# A helical minibinder against a CopG family protein

The target, a ribbon-helix-helix protein of the CopG family from an Actinomycetota bacterium, presents a site where aliphatic and aromatic side chains lie among charged groups and exposed backbone. A binder has to cover the greasy parts without stranding the polar ones. The starting design brings three helices and 75 residues to this problem. All structures and binding effects here are computed, and none is measured.

Target sequence: MPVTITTRVSEKLVKLIDKIAEKERMDRSTVLRRFLEQSTQEWLLQKSLKEHEEGKLTLRQVAKNSGLSLWEVIGEIKNRKTYFPYTYKDLEEDLKVVNE

Starting binder sequence: SRRRRRRLRRLLRRIIRRLILQFIEAGRQEVVRRLVDLEDAVAAADADDDDEEAAEEAFEADVRILRRFMALLNQ

Predicted structure:
Amino acid sequence: MPVTITTRVSEKLVKLIDKIAEKERMDRSTVLRRFLEQSTQEWLLQKSLKEHEEGKLTLRQVAKNSGLSLWEVIGEIKNRKTYFPYTYKDLEEDLKVVNE
Amino acid sequence: SRRRRRRLRRLLRRIIRRLILQFIEAGRQEVVRRLVDLEDAVAAADADDDDEEAAEEAFEADVRILRRFMALLNQ
């Protein structure tokens, strides 16, 4: 059952939303709903990716939590370009700790 | 001991995550899929109450698998 959400927004933002609505031939509420859904999904993806980096989630869990396919999540990771290379030397050092 | 095993599992998951990122950048899709499957399997094993010896043997087997994936980075 849908619900109504009420908030105050700036006149500048309303003008931009109305301009988009006219261009896309949508009403204002449809534009708002679409952007809220997209922003919410983006927030969930970024939070889930952070939790993956922290070891709290698997990558498939990231996909499930964000409503994306595994391959869409992989594409987002590649686009972020925030990884550091992992070399043979790094692996051997990590495994050395395990064997101590 | 249970503490050592938890530390080892945390390390294993970190290594898998870093390899996933490396192979994503390299564009090696099938390797990434296999590493993600391994990530899921390791996470599922964390939920079980395993005896210590069996858990250490499983960890050593997973390390051997990771070394094979690491060798693919040089190709």

Each variant is built on, and compared with, the working design, the best so far. Edits are always to the binder.

## The target's tyrosines and polar patch

The first variant combines R18M and M70I. Binder Arg18 rests on target Tyr86, while Met70 spans Tyr86, Thr87, Tyr88 and Leu91. Predicted affinity is neither raised nor lowered, and the starting design stays. Met18 still covers Tyr86, suggesting that a nonpolar chain suffices there. Ile70 meets target Leu91 and Leu95 instead of the tyrosines, perhaps an even trade.

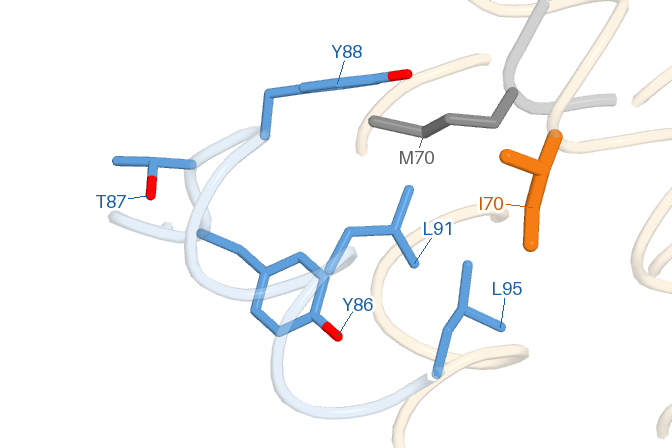
M70I beside target Tyr86, Tyr88, Leu91 and Leu95, with the old side chain gray, the new one orange and target residues blue. Here and below, any dashes link polar atoms that lie close in one sampled model; a bond that most other predictions lack is treated as absent in the text.

E39A and D40M change neighbors on helix 2. Binder Glu39 hydrogen-bonds to target His52 and the Leu59 backbone and lies against Thr58. Asp40 hydrogen-bonds to Thr58 and forms a salt bridge with Arg60. The edits may render the binder far less potent at binding, and are dropped. The complex cannot be modelled with confidence. Neither replacement can make those polar bonds, a likely cause.

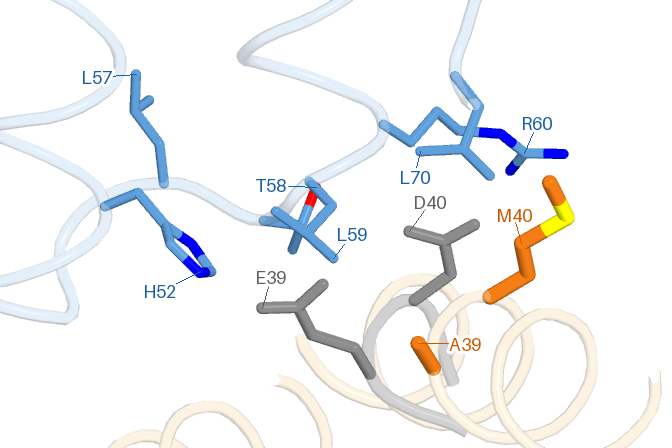
E39A and D40M near target His52, Thr58, Leu59 and Arg60.

Next come R13E and I24P. Binder Arg13 only grazes target Gly55, whereas Ile24 sits against Ile74, Ile77 and Lys78. Their predicted effect is to weaken binding greatly, so neither is kept. Glu13 stays peripheral, and Pro24 merely brushes Lys78. Proline gives up hydrophobic cover and may distort helix 1, though the charge reversal could also contribute.

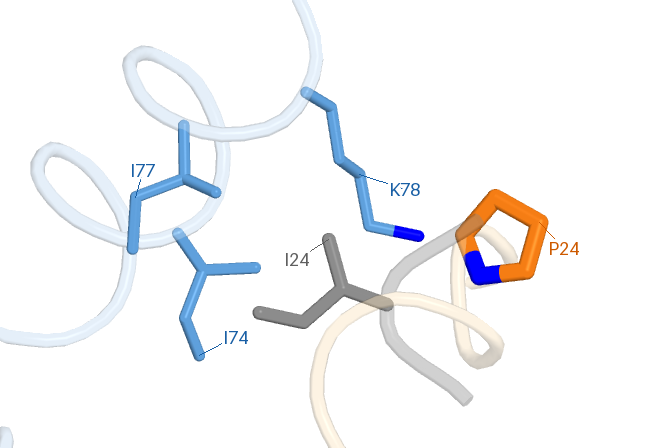
I24P beside target Ile74, Ile77 and Lys78.

## The target's C-terminal region and the binder's helix 2

Consider L8R, F59L and M70A. Binder Leu8 and Phe59 both touch target Val98, and Met70 covers Tyr86 through Tyr88 plus Leu91. Predicted affinity is raised, and all three edits enter the working design. Arg8 keeps the Val98 contact and adds hydrogen bonds to its backbone and to Asn99. Leu59 has no lasting contact, while Ala70 retains Tyr88 and Leu91. Arginine's nonpolar stem and polar tip plausibly suit the end of the target chain, but no edit is isolated.

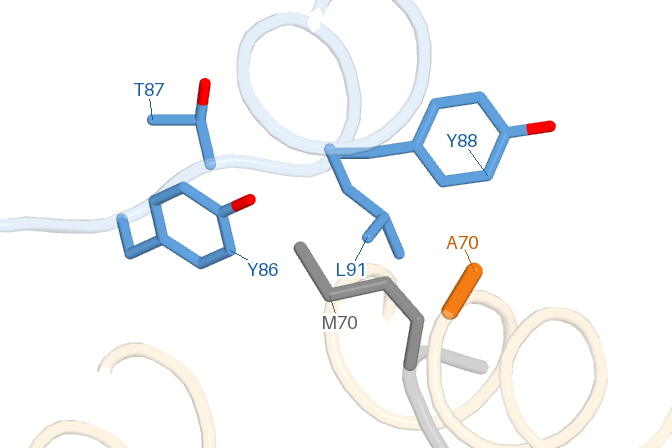
M70A beside target Tyr86, Thr87, Tyr88 and Leu91.

R8L, E39Y and D40E follow. Binder Arg8 bonds to target Val98 and Asn99, Glu39 to His52 and Leu59, and Asp40 to Thr58 and Arg60. The model makes this a far weaker binder, and it is discarded. Its placement on the target is uncertain. The starting design has a well-defined interface with Leu8, so suspicion falls on helix 2, where tyrosine is bulky and Glu40 moves the charge outward.

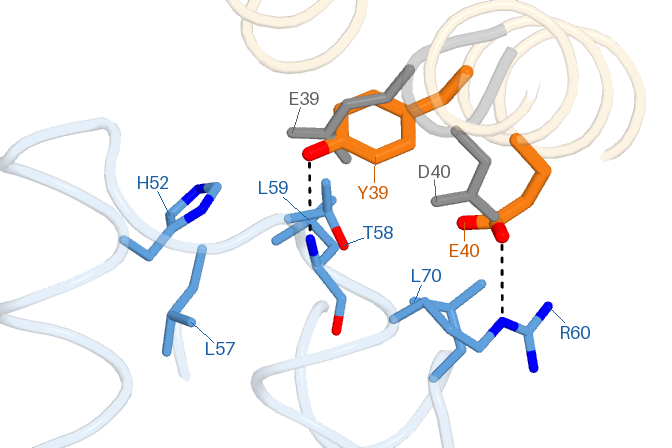
E39Y and D40E near target His52, Thr58, Leu59 and Arg60.

The next variant carries R34Q, V42A and A70M. Binder Arg34 and Val42 have no stable target partners, and Ala70 touches Tyr88 and Leu91. In the prediction, the edits leave binding about as it is, and the working design stands. Gln34 and Ala42 remain off the interface. Met70 adds target Glu92, while Arg8 loses its bond to Asn99. Alanine at 70 therefore seems unlikely to explain the earlier gain alone.

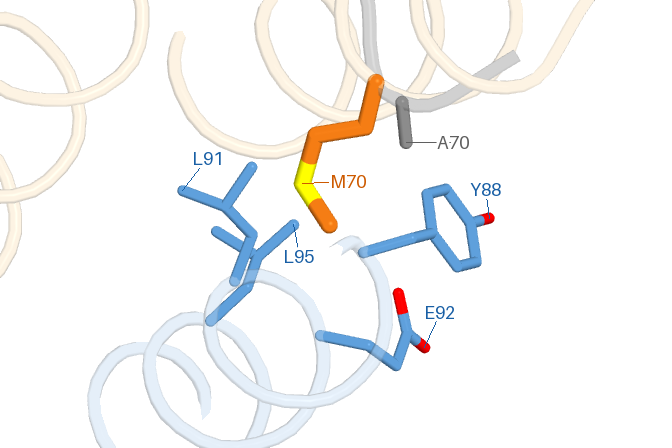
A70M beside target Tyr88, Leu91, Glu92 and Leu95.

## Salt bridges and the face of helix 1

Consider G27D, D37T and R67M. Binder Gly27, in a loop, skims target Lys78. Asp37 pairs with Arg60, and Arg67 pairs with Glu92 while leaning on Leu95. Computed affinity hardly moves, and nothing is adopted. Asp27 forms a salt bridge with Lys78, Thr37 disengages, and Met67 keeps only Leu95. These ion pairs may offset one another, or each may be worth little against competing water.

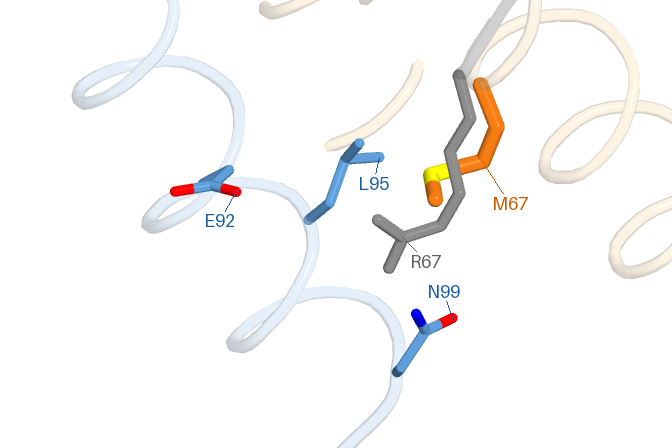
R67M near target Glu92, Leu95 and Asn99.

D37E, E39M and L66A are tried together. Binder Asp37 pairs with target Arg60, Glu39 bonds to His52 and Leu59, and Leu66 lightly touches Leu91 and Leu95. The edits are expected to render the binder far less potent and are rejected. No reliable arrangement emerges. Methionine has roughly glutamate's reach without its hydrogen-bonding strength, a plausible cause, although Ala66 might also loosen the binder's fold.

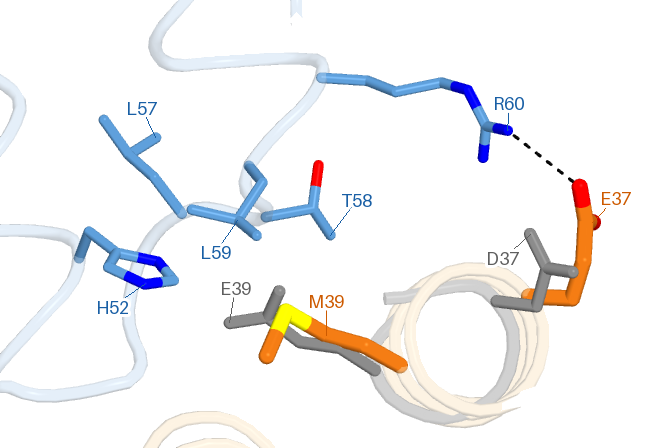
E39M and D37E near target His52, Thr58, Leu59 and Arg60.

L11M is paired with G27D. Binder Leu11 lies on target Val97 and Val98, and Gly27 is just within reach of Lys78. Predicted binding is essentially unchanged, so both are set aside. Met11 covers the same valines, and Asp27 again bridges to Lys78, which suggests that this salt bridge adds little.

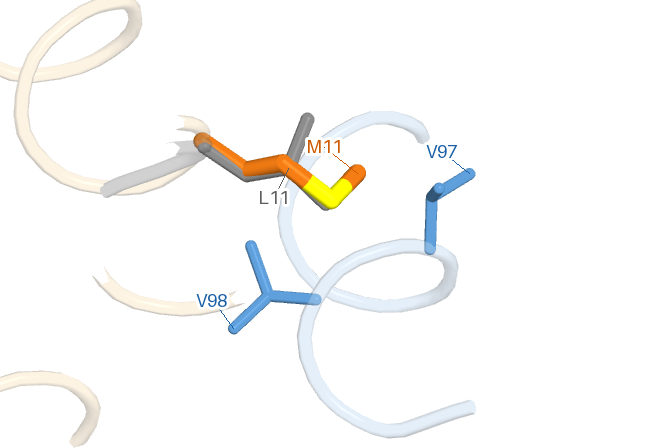
L11M beside target Val97 and Val98.

Consider R17Y, L66I and R67I. Binder Arg17 rests on target His52 and bonds to its backbone. Leu66 brushes Leu91 and Leu95, and Arg67 engages Glu92 and Leu95. Modelled affinity stays level, and the working design is retained. Tyr17 lies against His52 and Glu53, Ile66 grazes Leu91, and Ile67 keeps Leu95. Ring packing, or a new bond from binder Arg13 to the target's Gly55 backbone, may compensate for the lost polar contacts.

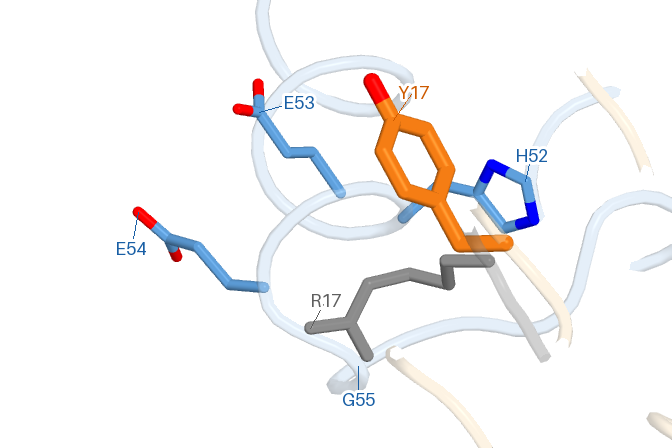
R17Y beside target His52, Glu53, Glu54 and Gly55.

## Around target Ile77, His52 and Arg60

L21R and E25Q alter the far end of helix 1. Binder Leu21 scarcely reaches target Ile77, and Glu25 lies against Tyr83. The pair is predicted to make the binder more potent, and both edits are carried forward. Arg21 rests on Ile77 and forms a salt bridge with Glu53, while Gln25 keeps Tyr83. A long cation could serve both the greasy and the acidic neighbor, but removing the charge at 25 may also matter.

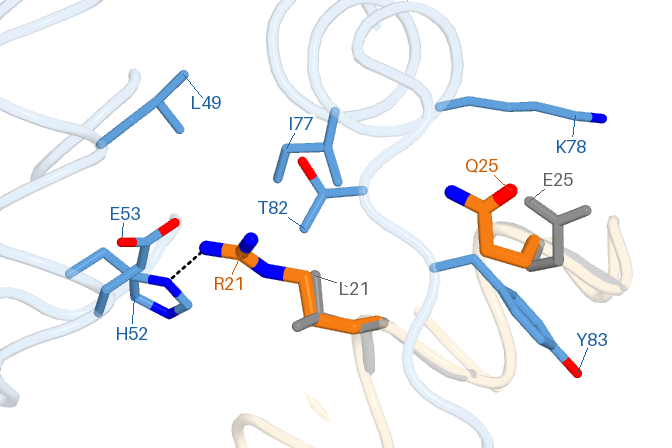
L21R and E25Q near target Glu53, Ile77, Lys78 and Tyr83.

Next are E39H and A70I. Binder Glu39 engages target His52, Thr58 and Leu59, and Ala70 meets Tyr88 and Leu91. The computed effect is a sharp weakening of binding, and neither edit survives. His39 still touches Thr58 but loses its hydrogen bonds. Ile70 adds Leu95, while binder Leu73 loses Tyr88 and Leu91. Isoleucine at 70 was tolerated in an earlier background, so His39 is the likelier cause.

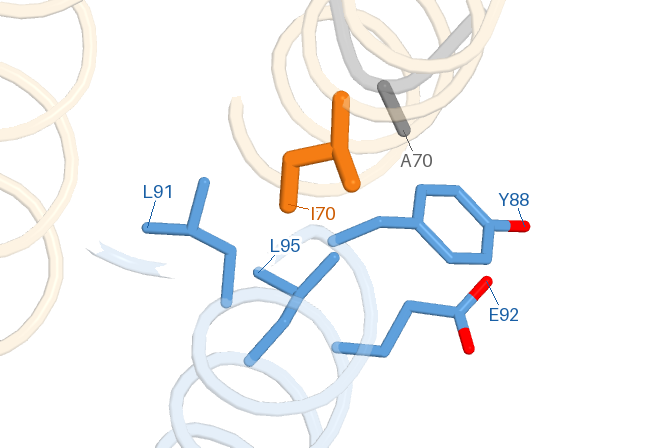
A70I beside target Tyr88, Leu91, Glu92 and Leu95.

Consider L11V, D37E and R68Q. Binder Leu11 covers target Val97 and Val98, Asp37 pairs with Arg60, and Arg68 has no regular partner. Predicted affinity is about the same, and the edits are not retained. Val11 reaches both valines, while Glu37 and Gln68 make no persistent contact. Binder Asp40 also loses its bond to Thr58, so both that bond and the Asp37 salt bridge appear dispensable.

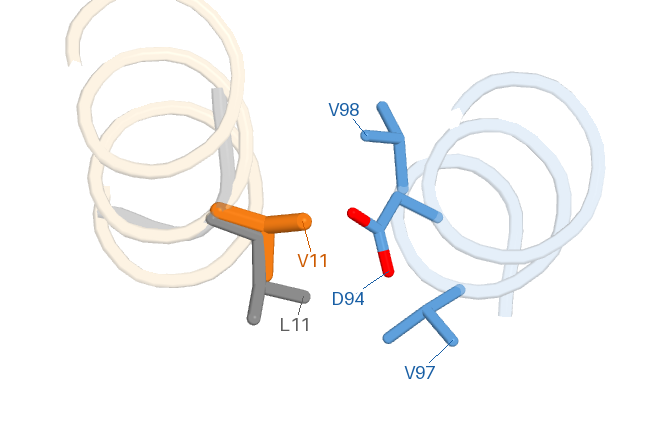
L11V near target Asp94, Val97 and Val98.

## Target Trp71 and the nonpolar contacts of helix 1

R21L comes with Q29I. Binder Arg21 engages target Glu53 and Ile77, and Gln29 lies on Trp71. The model leaves the binder about equally potent, so Arg21 and Gln29 remain. Leu21 loses the salt bridge and only skims Ile77, while Ile29 keeps Trp71. Either isoleucine offsets the loss or Arg21 matters less than its contacts imply.

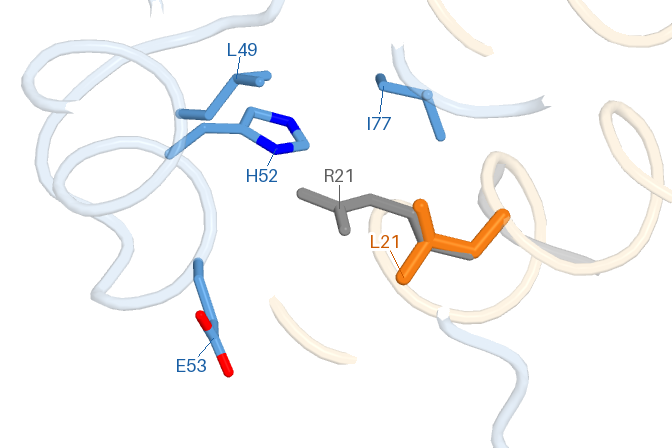
R21L near target Leu49, His52, Glu53 and Ile77.

Q29N and R33E change two binder residues that rest on target Trp71. Together they leave predicted binding much as it is, and neither is taken up. Asn29 holds the ring contact, while Glu33 only grazes Trp71 and Arg60. This edge seems tolerant of changes in length and charge.

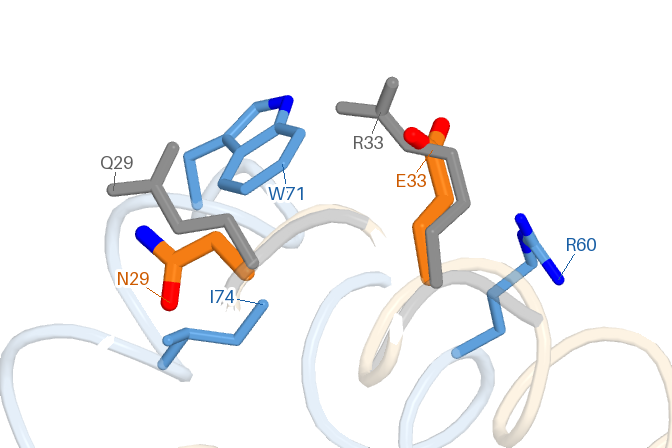
R33E and Q29N near target Arg60, Trp71 and Ile74.

Consider L11Y, I24L and Q29N. Binder Leu11 touches target Val97 and Val98, Ile24 touches Ile74, Ile77 and Lys78, and Gln29 touches Trp71. Predicted affinity is greatly lowered, and the variant is dropped. Each new residue keeps its predecessor's partners, so the contacts do not explain the result. Asn29 was just tolerated, which points tentatively to tyrosine's bulk or leucine's different branching.

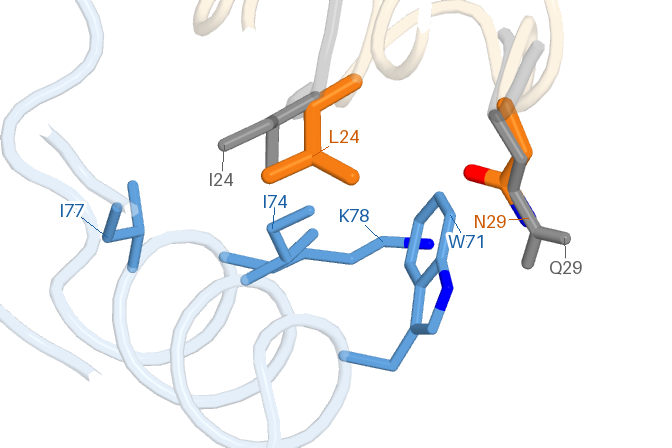
I24L and Q29N near target Trp71, Ile74, Ile77 and Lys78.

I15L is combined with E39M. Binder Ile15 sits against target Asp94 and Leu95, and Glu39 bonds to His52 and the Leu59 backbone. The edits may render the binder far less potent and are not kept. The model finds no dependable binding geometry. Loss of the Glu39 carboxylate fits the earlier results, but Leu15 cannot be cleared.

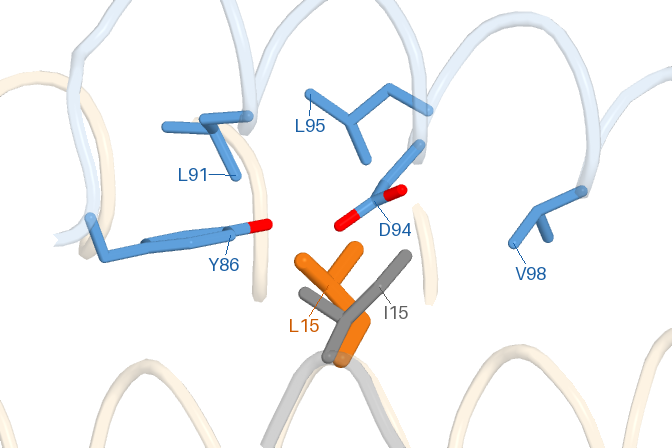
I15L near target Tyr86, Leu91, Asp94, Leu95 and Val98.

## What this target wants

The best design carries L8R, L21R, E25Q, F59L and M70A. It is predicted to bind far better than the start, with a confidently modelled interface.

Final binder sequence: SRRRRRRRRRLLRRIIRRLIRQFIQAGRQEVVRRLVDLEDAVAAADADDDDEEAAEEALEADVRILRRFAALLNQ

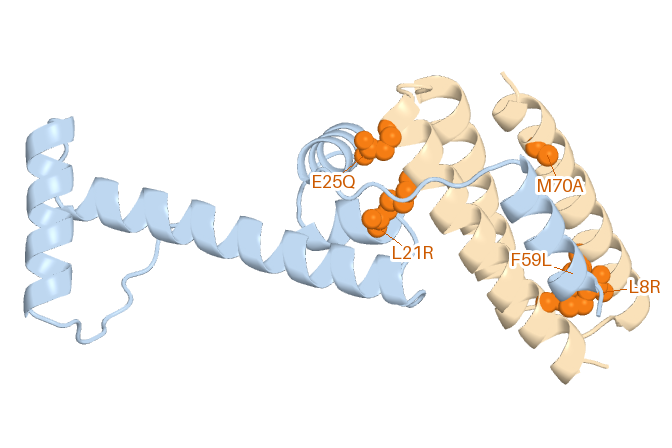
The final complex, with the target pale blue, the binder pale orange and side chains that differ from the start as orange spheres.

The predictions most consistently favor glutamate at binder position 39, bonded to target His52 and the Leu59 backbone. Every variant replacing it fares far worse, though each carries other edits. Asp40, facing target Arg60, is also worth keeping, but is never changed apart from Glu39.

They favor isoleucine at binder position 24, against target Ile74 and Ile77, and a moderate nonpolar residue at 11 (leucine, methionine or valine), against Val97 and Val98. Binder Ile15 is best left alone. Arginines at 8 and 21 combine packing with polar bonds, and each arrives in an improved variant, although neither earns sole credit.

Binder positions 17, 18, 29, 33, 37 and 67 appear permissive, and 70 accepts alanine or methionine. An added salt bridge to target Lys78 brings no evident gain. The predictions argue against losing the carboxylate at 39 and, less firmly, against proline or leucine at 24 and tyrosine at 11.